Mutating an antibody Fv against a Microbacteriaceae helix-turn-helix protein

The target was a helix-turn-helix domain-containing protein from Microbacteriaceae. Its site was a mostly helical surface, with a hydrophobic patch, a short loop and a border rich in arginine and glutamate.

Target sequence: MEALAHVEVTPAFLTQAEVAVLLGVPERTLEGWRLTKSGPPWLKFGRHVKYDRVDVLAWAREQRRG

Starting Fv: VH: QVQLVQSGAEVKKPGSSVKVSCKASGGSISKYILSWVRQAPGQGLEWMGWIFQSVNMINYAQKFQGRVIITADESSNTAYMELNSLKSEDTAVYYCAKHFTMRDSDSDDYGNWGLDIWGQGTMVTVSS VL: DIVLTQTPLSLPVSLGDQASISCRSSQSLLDFPGHKNLHWYLQKPGQSPKLLIYKVSNRASGVPDRFSGSGSGTDFTLKISRVEAEDLGVYFCSQNVFFIPQTFGAGTKLELK

Predicted complex (target, then binder):
Amino acid sequence: MEALAHVEVTPAFLTQAEVAVLLGVPERTLEGWRLTKSGPPWLKFGRHVKYDRVDVLAWAREQRRG
Amino acid sequence: QVQLVQSGAEVKKPGSSVKVSCKASGGSISKYILSWVRQAPGQGLEWMGWIFQSVNMINYAQKFQGRVIITADESSNTAYMELNSLKSEDTAVYYCAKHFTMRDSDSDDYGNWGLDIWGQGTMVTVSS
Amino acid sequence: DIVLTQTPLSLPVSLGDQASISCRSSQSLLDFPGHKNLHWYLQKPGQSPKLLIYKVSNRASGVPDRFSGSGSGTDFTLKISRVEAEDLGVYFCSQNVFFIPQTFGAGTKLELK
Repeated sequence: MEALAHVEVTPAFLTQAEVAVLLGVPERTLEGWRLTKSGPPWLKFGRHVKYDRVDVLAWAREQRRG
Repeated sequence: QVQLVQSGAEVKKPGSSVKVSCKASGGSISKYILSWVRQAPGQGLEWMGWIFQSVNMINYAQKFQGRVIITADESSNTAYMELNSLKSEDTAVYYCAKHFTMRDSDSDDYGNWGLDIWGQGTMVTVSS
Repeated sequence: DIVLTQTPLSLPVSLGDQASISCRSSQSLLDFPGHKNLHWYLQKPGQSPKLLIYKVSNRASGVPDRFSGSGSGTDFTLKISRVEAEDLGVYFCSQNVFFIPQTFGAGTKLELK
């Protein structure tokens, strides 16, 4: 009997749209944050902006000031 | 338009488990965050956890950590919440609810937009 | 966790009255990204909760303009300018700040005198 392996991939890199959903912000806010260097860290893969999953979560936790 | 339809009422004994389903239509559940919220009879709302399937992220409320398992199956467009080691205090209506998804025309404000679409609820009764 | 305290817990009204419901958070929402992650839900008898107001002051689709929300920081208010029979039920405030567990107020029951 041949079994197909199910591989669930935890993406290391998130798209702008995925980060927007995760953080609950509009994509244009992420765009503005990139210009002002005030949002989560980001990278370019060619022409595409990507966000390191670990960095986004670390950034989000650092925004707590209470 | 997204709609969420949940599985039917269940009666369970203490110590057993329940698995509630939440079938979405009108959009893929993998593309938004889906929360599970419960309400004991005559009481308020209690958040249990959420799943964001497309990025394989799951977050549980501390109270339920170790007892709740939230999953989603993209091929059937169905999410599941399993609650283990049931106690009488777990008697409640269990809801799945979709997080509001940002659109280009929305406000410039930050943060999540709340739970805009709710399932009809699933009554789970735990009795000896 | 952020605790939300609603007052009053019961609000008896006559139809046509103005109603006001308070939600106070244990921690200022100004301390978090977005600043305005406070939402209001209405649960009518026998129904699921429905989103009424999102992000403090924005009415959800189909919500009449007699509903308004306001506030900032720790103090938030839902007002109904003229209560109708369809408005009766339990109102919950909720916060949904990323990396903080979502929490709900205990609810305010809007009911006839």

All structures and binding verdicts here came from computation, with nothing measured. Binder residues carry H: or L: for the heavy or light chain, target residues have no prefix, and numbering runs sequentially along each chain.

The first step was H:S54Y/H:G111I/L:F98W/L:F99Q. H:S54 had grazed P11 and E18, and H:G111 the stretch from L23 to V25. L:F98 had covered L22, L23, L57 and A60, and L:F99 had met A60 and R61. The variant was predicted to underperform the starting design. It could not be placed reliably, so crowding by the larger residues was only a guess.

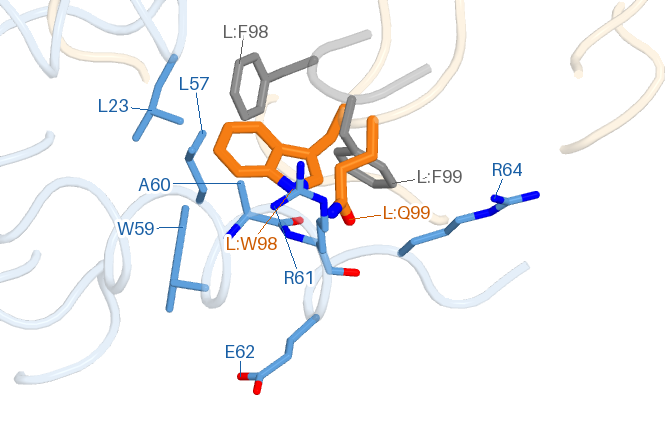
L:F98W/L:F99Q near L23, L57, A60 and R61, with old side chains gray, new ones orange and target residues blue. Dashes in these pictures mark polar contacts in a single prediction; only those that persist from model to model count as bonds in the text.

Step two was H:N56R/L:F32N/L:P33S/L:F98Y. H:N56 had made a backbone hydrogen bond to R53, while L:F32 lay against R64, L:P33 against Q63 and L:F98 on the hydrophobic patch. Computed affinity came out about even, and the start remained the working design. In a shifted pose, H:R56 reached P11, L:N32 hydrogen-bonded to Q63, L:S33 met W33 and L:Y98 kept only L23. Gains perhaps offset losses.

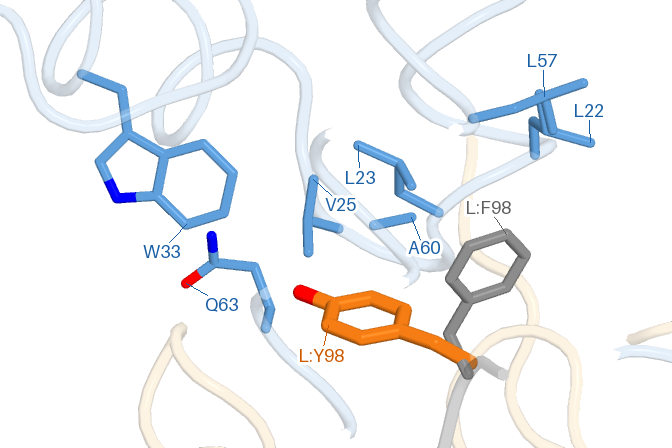
L:F98Y near L22, L23, L57 and A60.

H:S54G/H:S107R replaced two serines, one skimming P11 and E18, the other R28. This binder was predicted to be about as strong as the working design, and was not kept. H:R107 sat near the like-charged R28, a cost possibly balanced by new packing of H:W113 against P26.

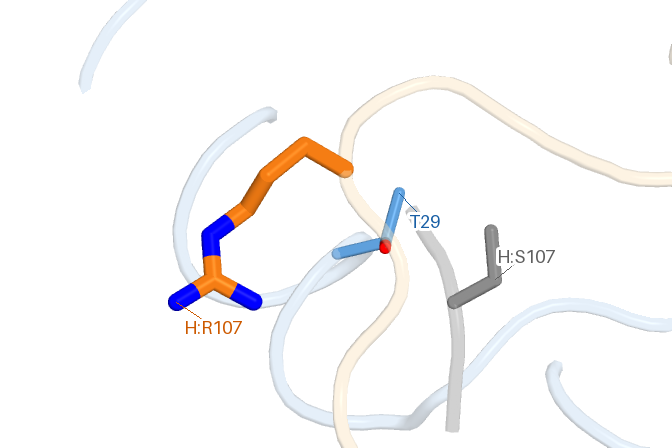
H:S107R beside T29.

H:I33V/H:S54Y trimmed an isoleucine resting on V21 and enlarged the serine near E18. Scoring suggested poorer binding, and no trustworthy pose emerged. With tyrosine now in two losing variants, room beside E18 seemed limited, although the valine could also have contributed.

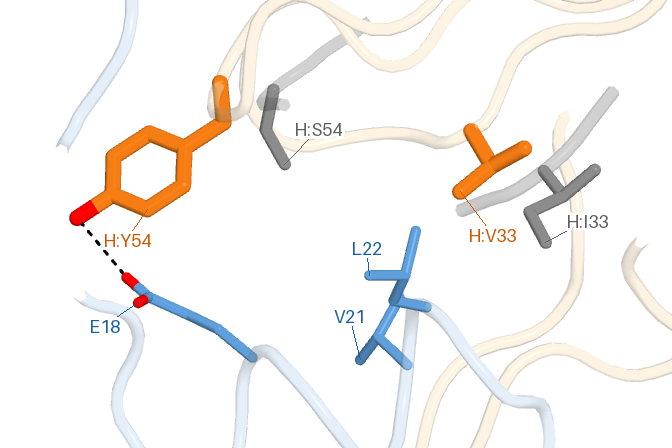
H:I33V/H:S54Y with E18, V21 and L22.

In H:S105D/L:F99L, the serine had lacked a stable contact and the phenylalanine had lain across A60 and R61. This was a predicted upgrade and became the working design. L:L99 kept R61, L:P33 gained R64, and H:D105 still had no steady partner. Leucine may have fitted better, or the added negative charge may have suited the arginine-rich site.

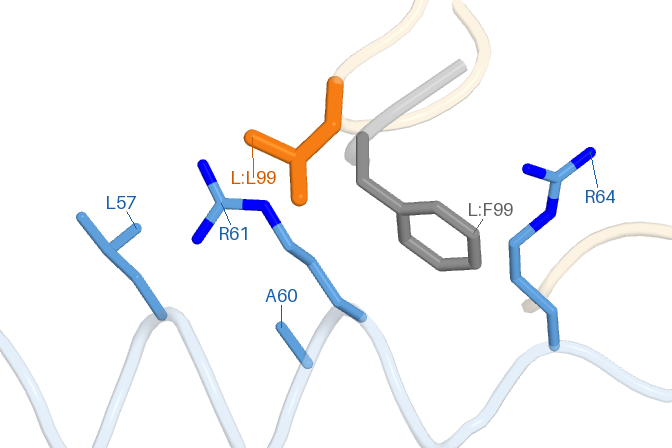
L:F99L near A60, R61 and R64.

Next, H:T101V/H:N112Y changed two CDR-H3 residues that had brushed the segment from A20 to V25. Modelled affinity fell. H:V101 leaned on V21 and H:Y112 hydrogen-bonded to the L22 backbone, but the pose moved. The new contacts did not explain the loss.

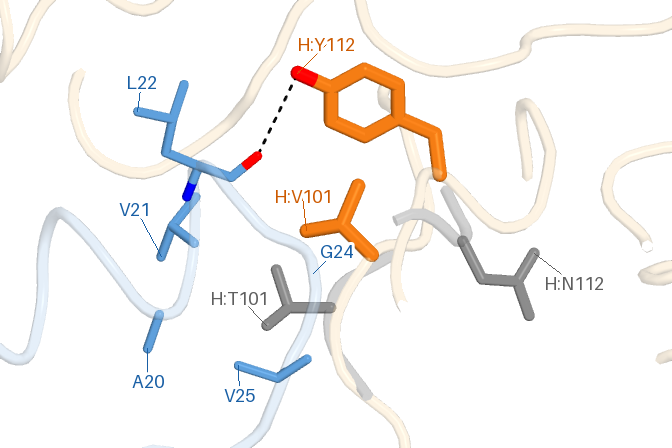
H:T101V/H:N112Y beside V21, L22 and G24.

Step seven was H:I33P/H:M57L/H:R103S/H:W113N. H:I33 had contacted V21, H:M57 had spanned L22 and R53, H:R103 had grazed P26 and R28, and H:W113 had held L22 by packing and a hydrogen bond to its backbone. The variant underperformed the working design in the calculation. The pose shifted, and although proline kept V21, H:L57 loosened and the other two lost steady contact. Poorer coverage of L22 was a plausible cause.

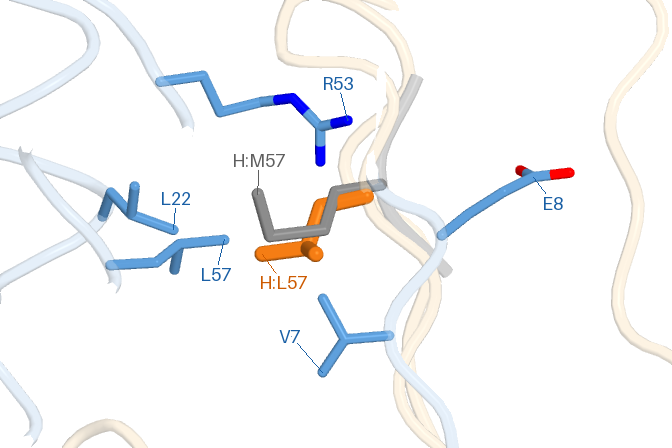
H:M57L with L22, R53 and L57.

H:M57Y/H:G111V altered that same methionine and a glycine whose backbone had hydrogen-bonded to that of L23. Predicted affinity came out far behind, with no dependable pose. A rigid ring may have fitted poorly in place of flexible methionine, or valine may have hindered the close backbone approach.

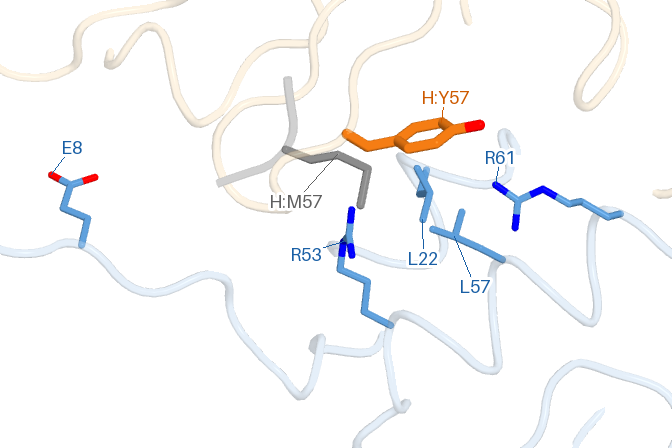
H:M57Y near L22, R53 and L57.

In H:M102P/L:L30E, the methionine had lain along G24, V25 and P26, and the leucine had just reached R65. The result was expected to bind more strongly and became the working design. In a shifted pose, proline kept the loop contacts, and the H:G111 backbone bond moved from L23 to G24. L:E30 made a backbone hydrogen bond to R64, which L:Q27 also bonded. Loop stiffening or the hold on R64 may have outweighed a new approach of H:D104 to the like-charged E27.

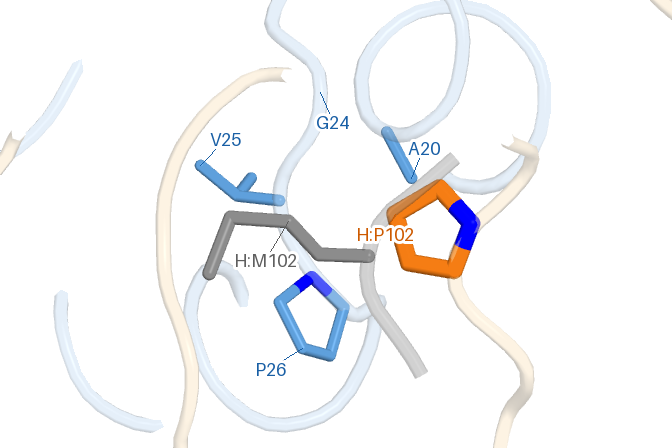
H:M102P against G24, V25 and P26.

H:Y110I/H:G111L replaced a tyrosine resting on V25 and the glycine bonded to G24. The calculation suggested poorer binding. H:L111 bonded to the backbones of both L23 and G24, but H:I110 made only glancing contact, L:E30 lost its bond to R64 and L:F32 left L23. Accommodating the pair apparently cost the light chain some grip.

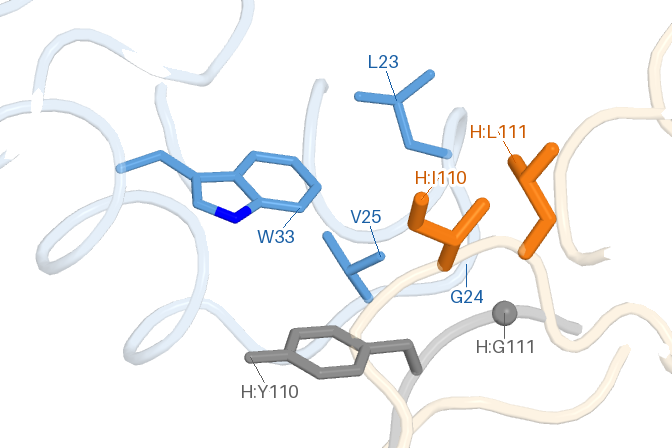
H:Y110I/H:G111L with L23, G24, V25 and W33.

Step eleven was H:F52Y/H:S54Y/H:D109L/L:F98G. H:F52 had covered E18, V21 and L22, and L:F98 the adjoining leucines, while H:S54 and H:D109 had lightly touched E18 and P26, respectively. This was a large predicted downgrade, without a credible pose. Removing the L:F98 ring probably uncovered hydrophobic surface, though either tyrosine could have shared the blame.

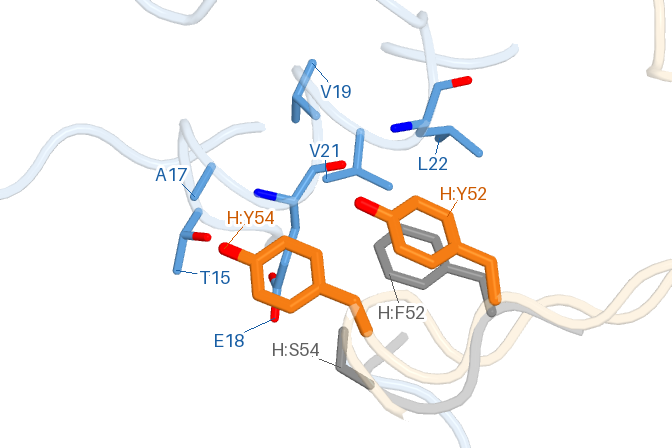
H:F52Y/H:S54Y near E18, V21 and L22.

H:S107D/H:Y110S changed a serine at the edge of P26 and R28, and the tyrosine on V25. Computed affinity stayed about where it was, and the pair was not adopted. H:D107 only grazed R28, H:S110 still met V25, and H:D104 gained a bond to the E27 backbone. The tyrosine ring seemed dispensable here.

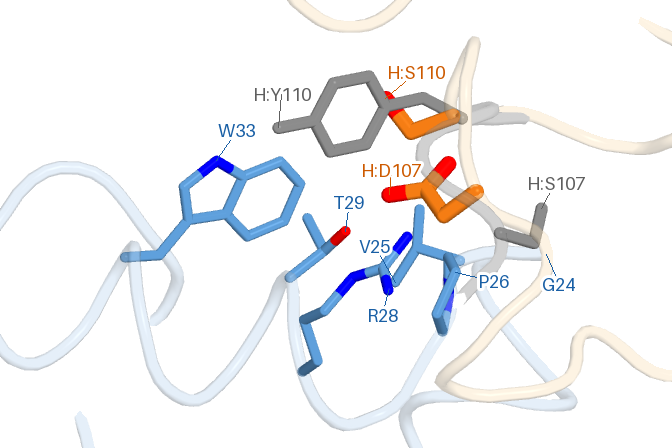
H:S107D/H:Y110S beside V25, P26 and R28.

Then came H:N56D/H:M57L/L:P33Q/L:I100M. H:N56 had skimmed R53 and V9 to P11, H:M57 had spanned L22 and R53, L:P33 had no stable partner, and L:I100 had rested on R64. The variant was predicted to underperform badly. H:L57 traded R53 for L57, L:Q33 reached V25 and L:M100 kept R64. The likely cost was the loss of hydrogen bonds from H:G111 to G24 and from L:Q27 and L:S28 to R64.

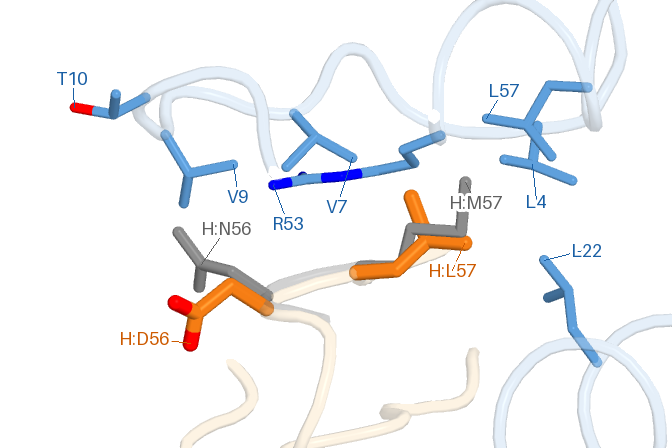
H:N56D/H:M57L with V9, L22, R53 and L57.

In H:V55W/H:D106W, the valine had nestled against L14 and E18 with a backbone hydrogen bond to R53, and the aspartate had formed a salt bridge with R28. Modelled affinity came out far behind. The binder could not be placed with confidence, but crowding near L14 and removal of the charge pair were both reasonable suspects.

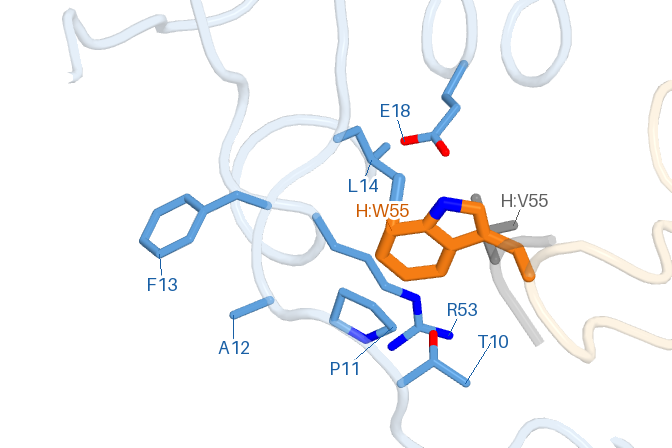
H:V55W near L14, E18 and R53.

Step fifteen was H:T101I/H:P102L/L:F32H/L:F98Y. H:T101 had brushed V21, H:P102 had followed G24 to P26, L:F32 had covered L23, W59 and Q63, and L:F98 had occupied the leucine patch. The prediction was a much weaker binder, with an unresolved pose. More polar rings or the loss of proline may have hurt, although L:F98Y had been tolerated in step two.

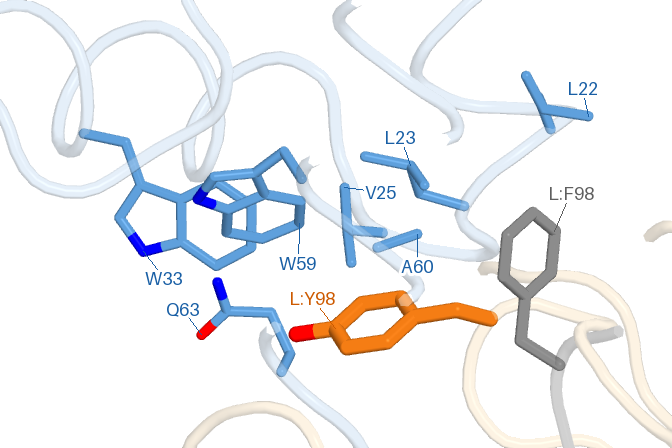
L:F98Y with L22, L23, W59 and A60.

In H:N56D/H:H99R/H:T101V/H:W113N, the asparagine had loosely touched R53 and V9 to P11, and the threonine V21, while the histidine and tryptophan had no steady contact. Predicted affinity rose, and this became the working design. H:D56 made a backbone hydrogen bond to R53 and H:N113 settled on G24, while H:R99 and H:V101 only grazed L22 and V21. L:H35 gained V25 and L:K55 bonded to the G24 backbone, as H:P102 released both. Three of these mutations had appeared in losing variants, so the benefit probably depended on H:H99R or on the combination.

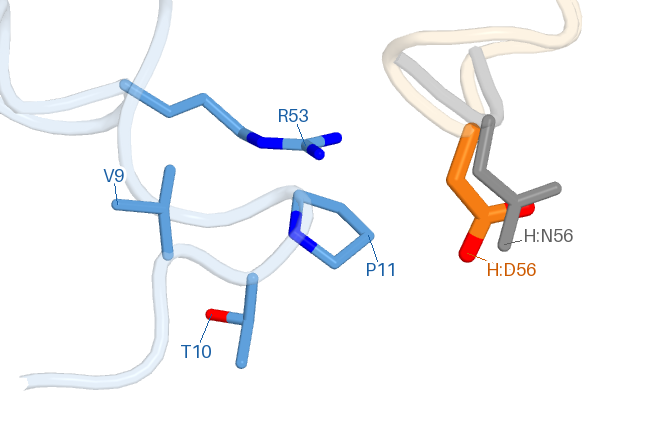
H:N56D near V9, P11 and R53.

H:F52L/H:Y110F/L:F32I/L:I100L replaced the ring on E18, V21 and L22, a tyrosine skimming P26, the ring now spanning L23, W33, W59, A60 and Q63, and an isoleucine grazing R64. Scoring suggested far poorer binding. H:L52 lost E18, L:I32 kept only W33 and W59, and L:E30 lost its bond to R64. New packing by H:F110 on W33 and L:L100 on R64 apparently could not compensate.

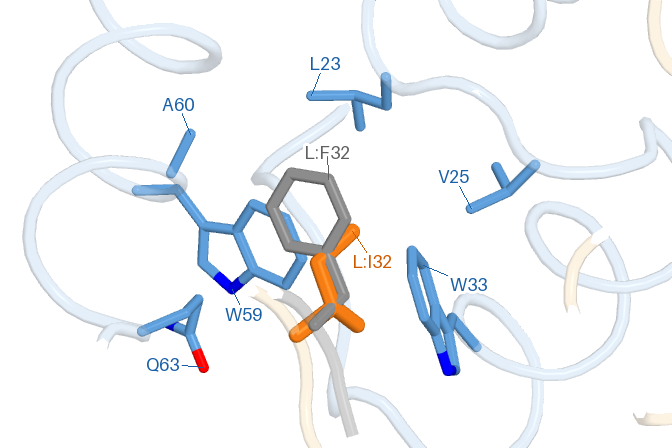
L:F32I with L23, W33, W59 and Q63.

The best design was therefore that of step sixteen, carrying H:N56D/H:H99R/H:T101V/H:M102P/H:S105D/H:W113N/L:L30E/L:F99L. It was predicted to bind far better than the start, with moderate confidence in the modelled interface.

Final Fv: VH: QVQLVQSGAEVKKPGSSVKVSCKASGGSISKYILSWVRQAPGQGLEWMGWIFQSVDMINYAQKFQGRVIITADESSNTAYMELNSLKSEDTAVYYCAKRFVPRDDDSDDYGNNGLDIWGQGTMVTVSS VL: DIVLTQTPLSLPVSLGDQASISCRSSQSLEDFPGHKNLHWYLQKPGQSPKLLIYKVSNRASGVPDRFSGSGSGTDFTLKISRVEAEDLGVYFCSQNVFLIPQTFGAGTKLELK

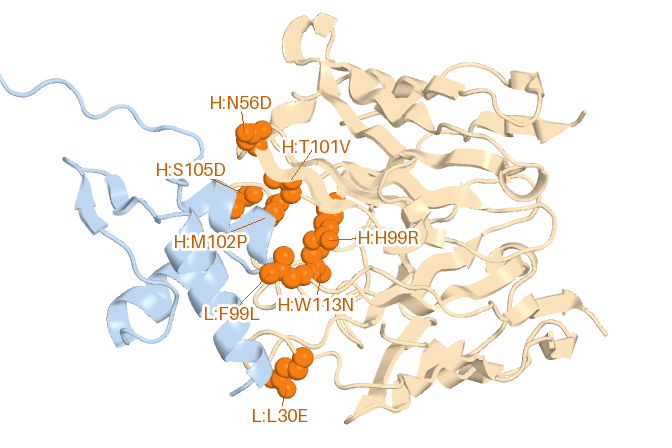
The final complex, with the target pale blue, the binder pale orange and side chains that differ from the start as orange spheres.

The predictions favored phenylalanines over the target's hydrophobic surface: H:F52 on V21 and L22, L:F98 on L22, L23, L57 and A60, and, in the later poses, L:F32 on L23, W33 and W59. Alongside them they favored flexible H:M57 on L22, compact H:V55 against L14, and aliphatic H:I33 and L:L99 on V21 and R61. Polar contacts completed the rim, with H:S54 bonding to E18, H:D56 to R53, L:K55 to G24, and L:Q27, L:S28 and L:E30 to R64, while H:D109 formed a salt bridge with R28.

They disfavored variants that put bulk at H:S54, H:V55 or H:G111, replaced H:F52 or H:M57, or stripped the ring from L:F98. Because mutations always came in groups, these remained inferences about combinations. Extra contacts alone were a poor guide, since a local gain often came with lost packing or hydrogen bonds elsewhere.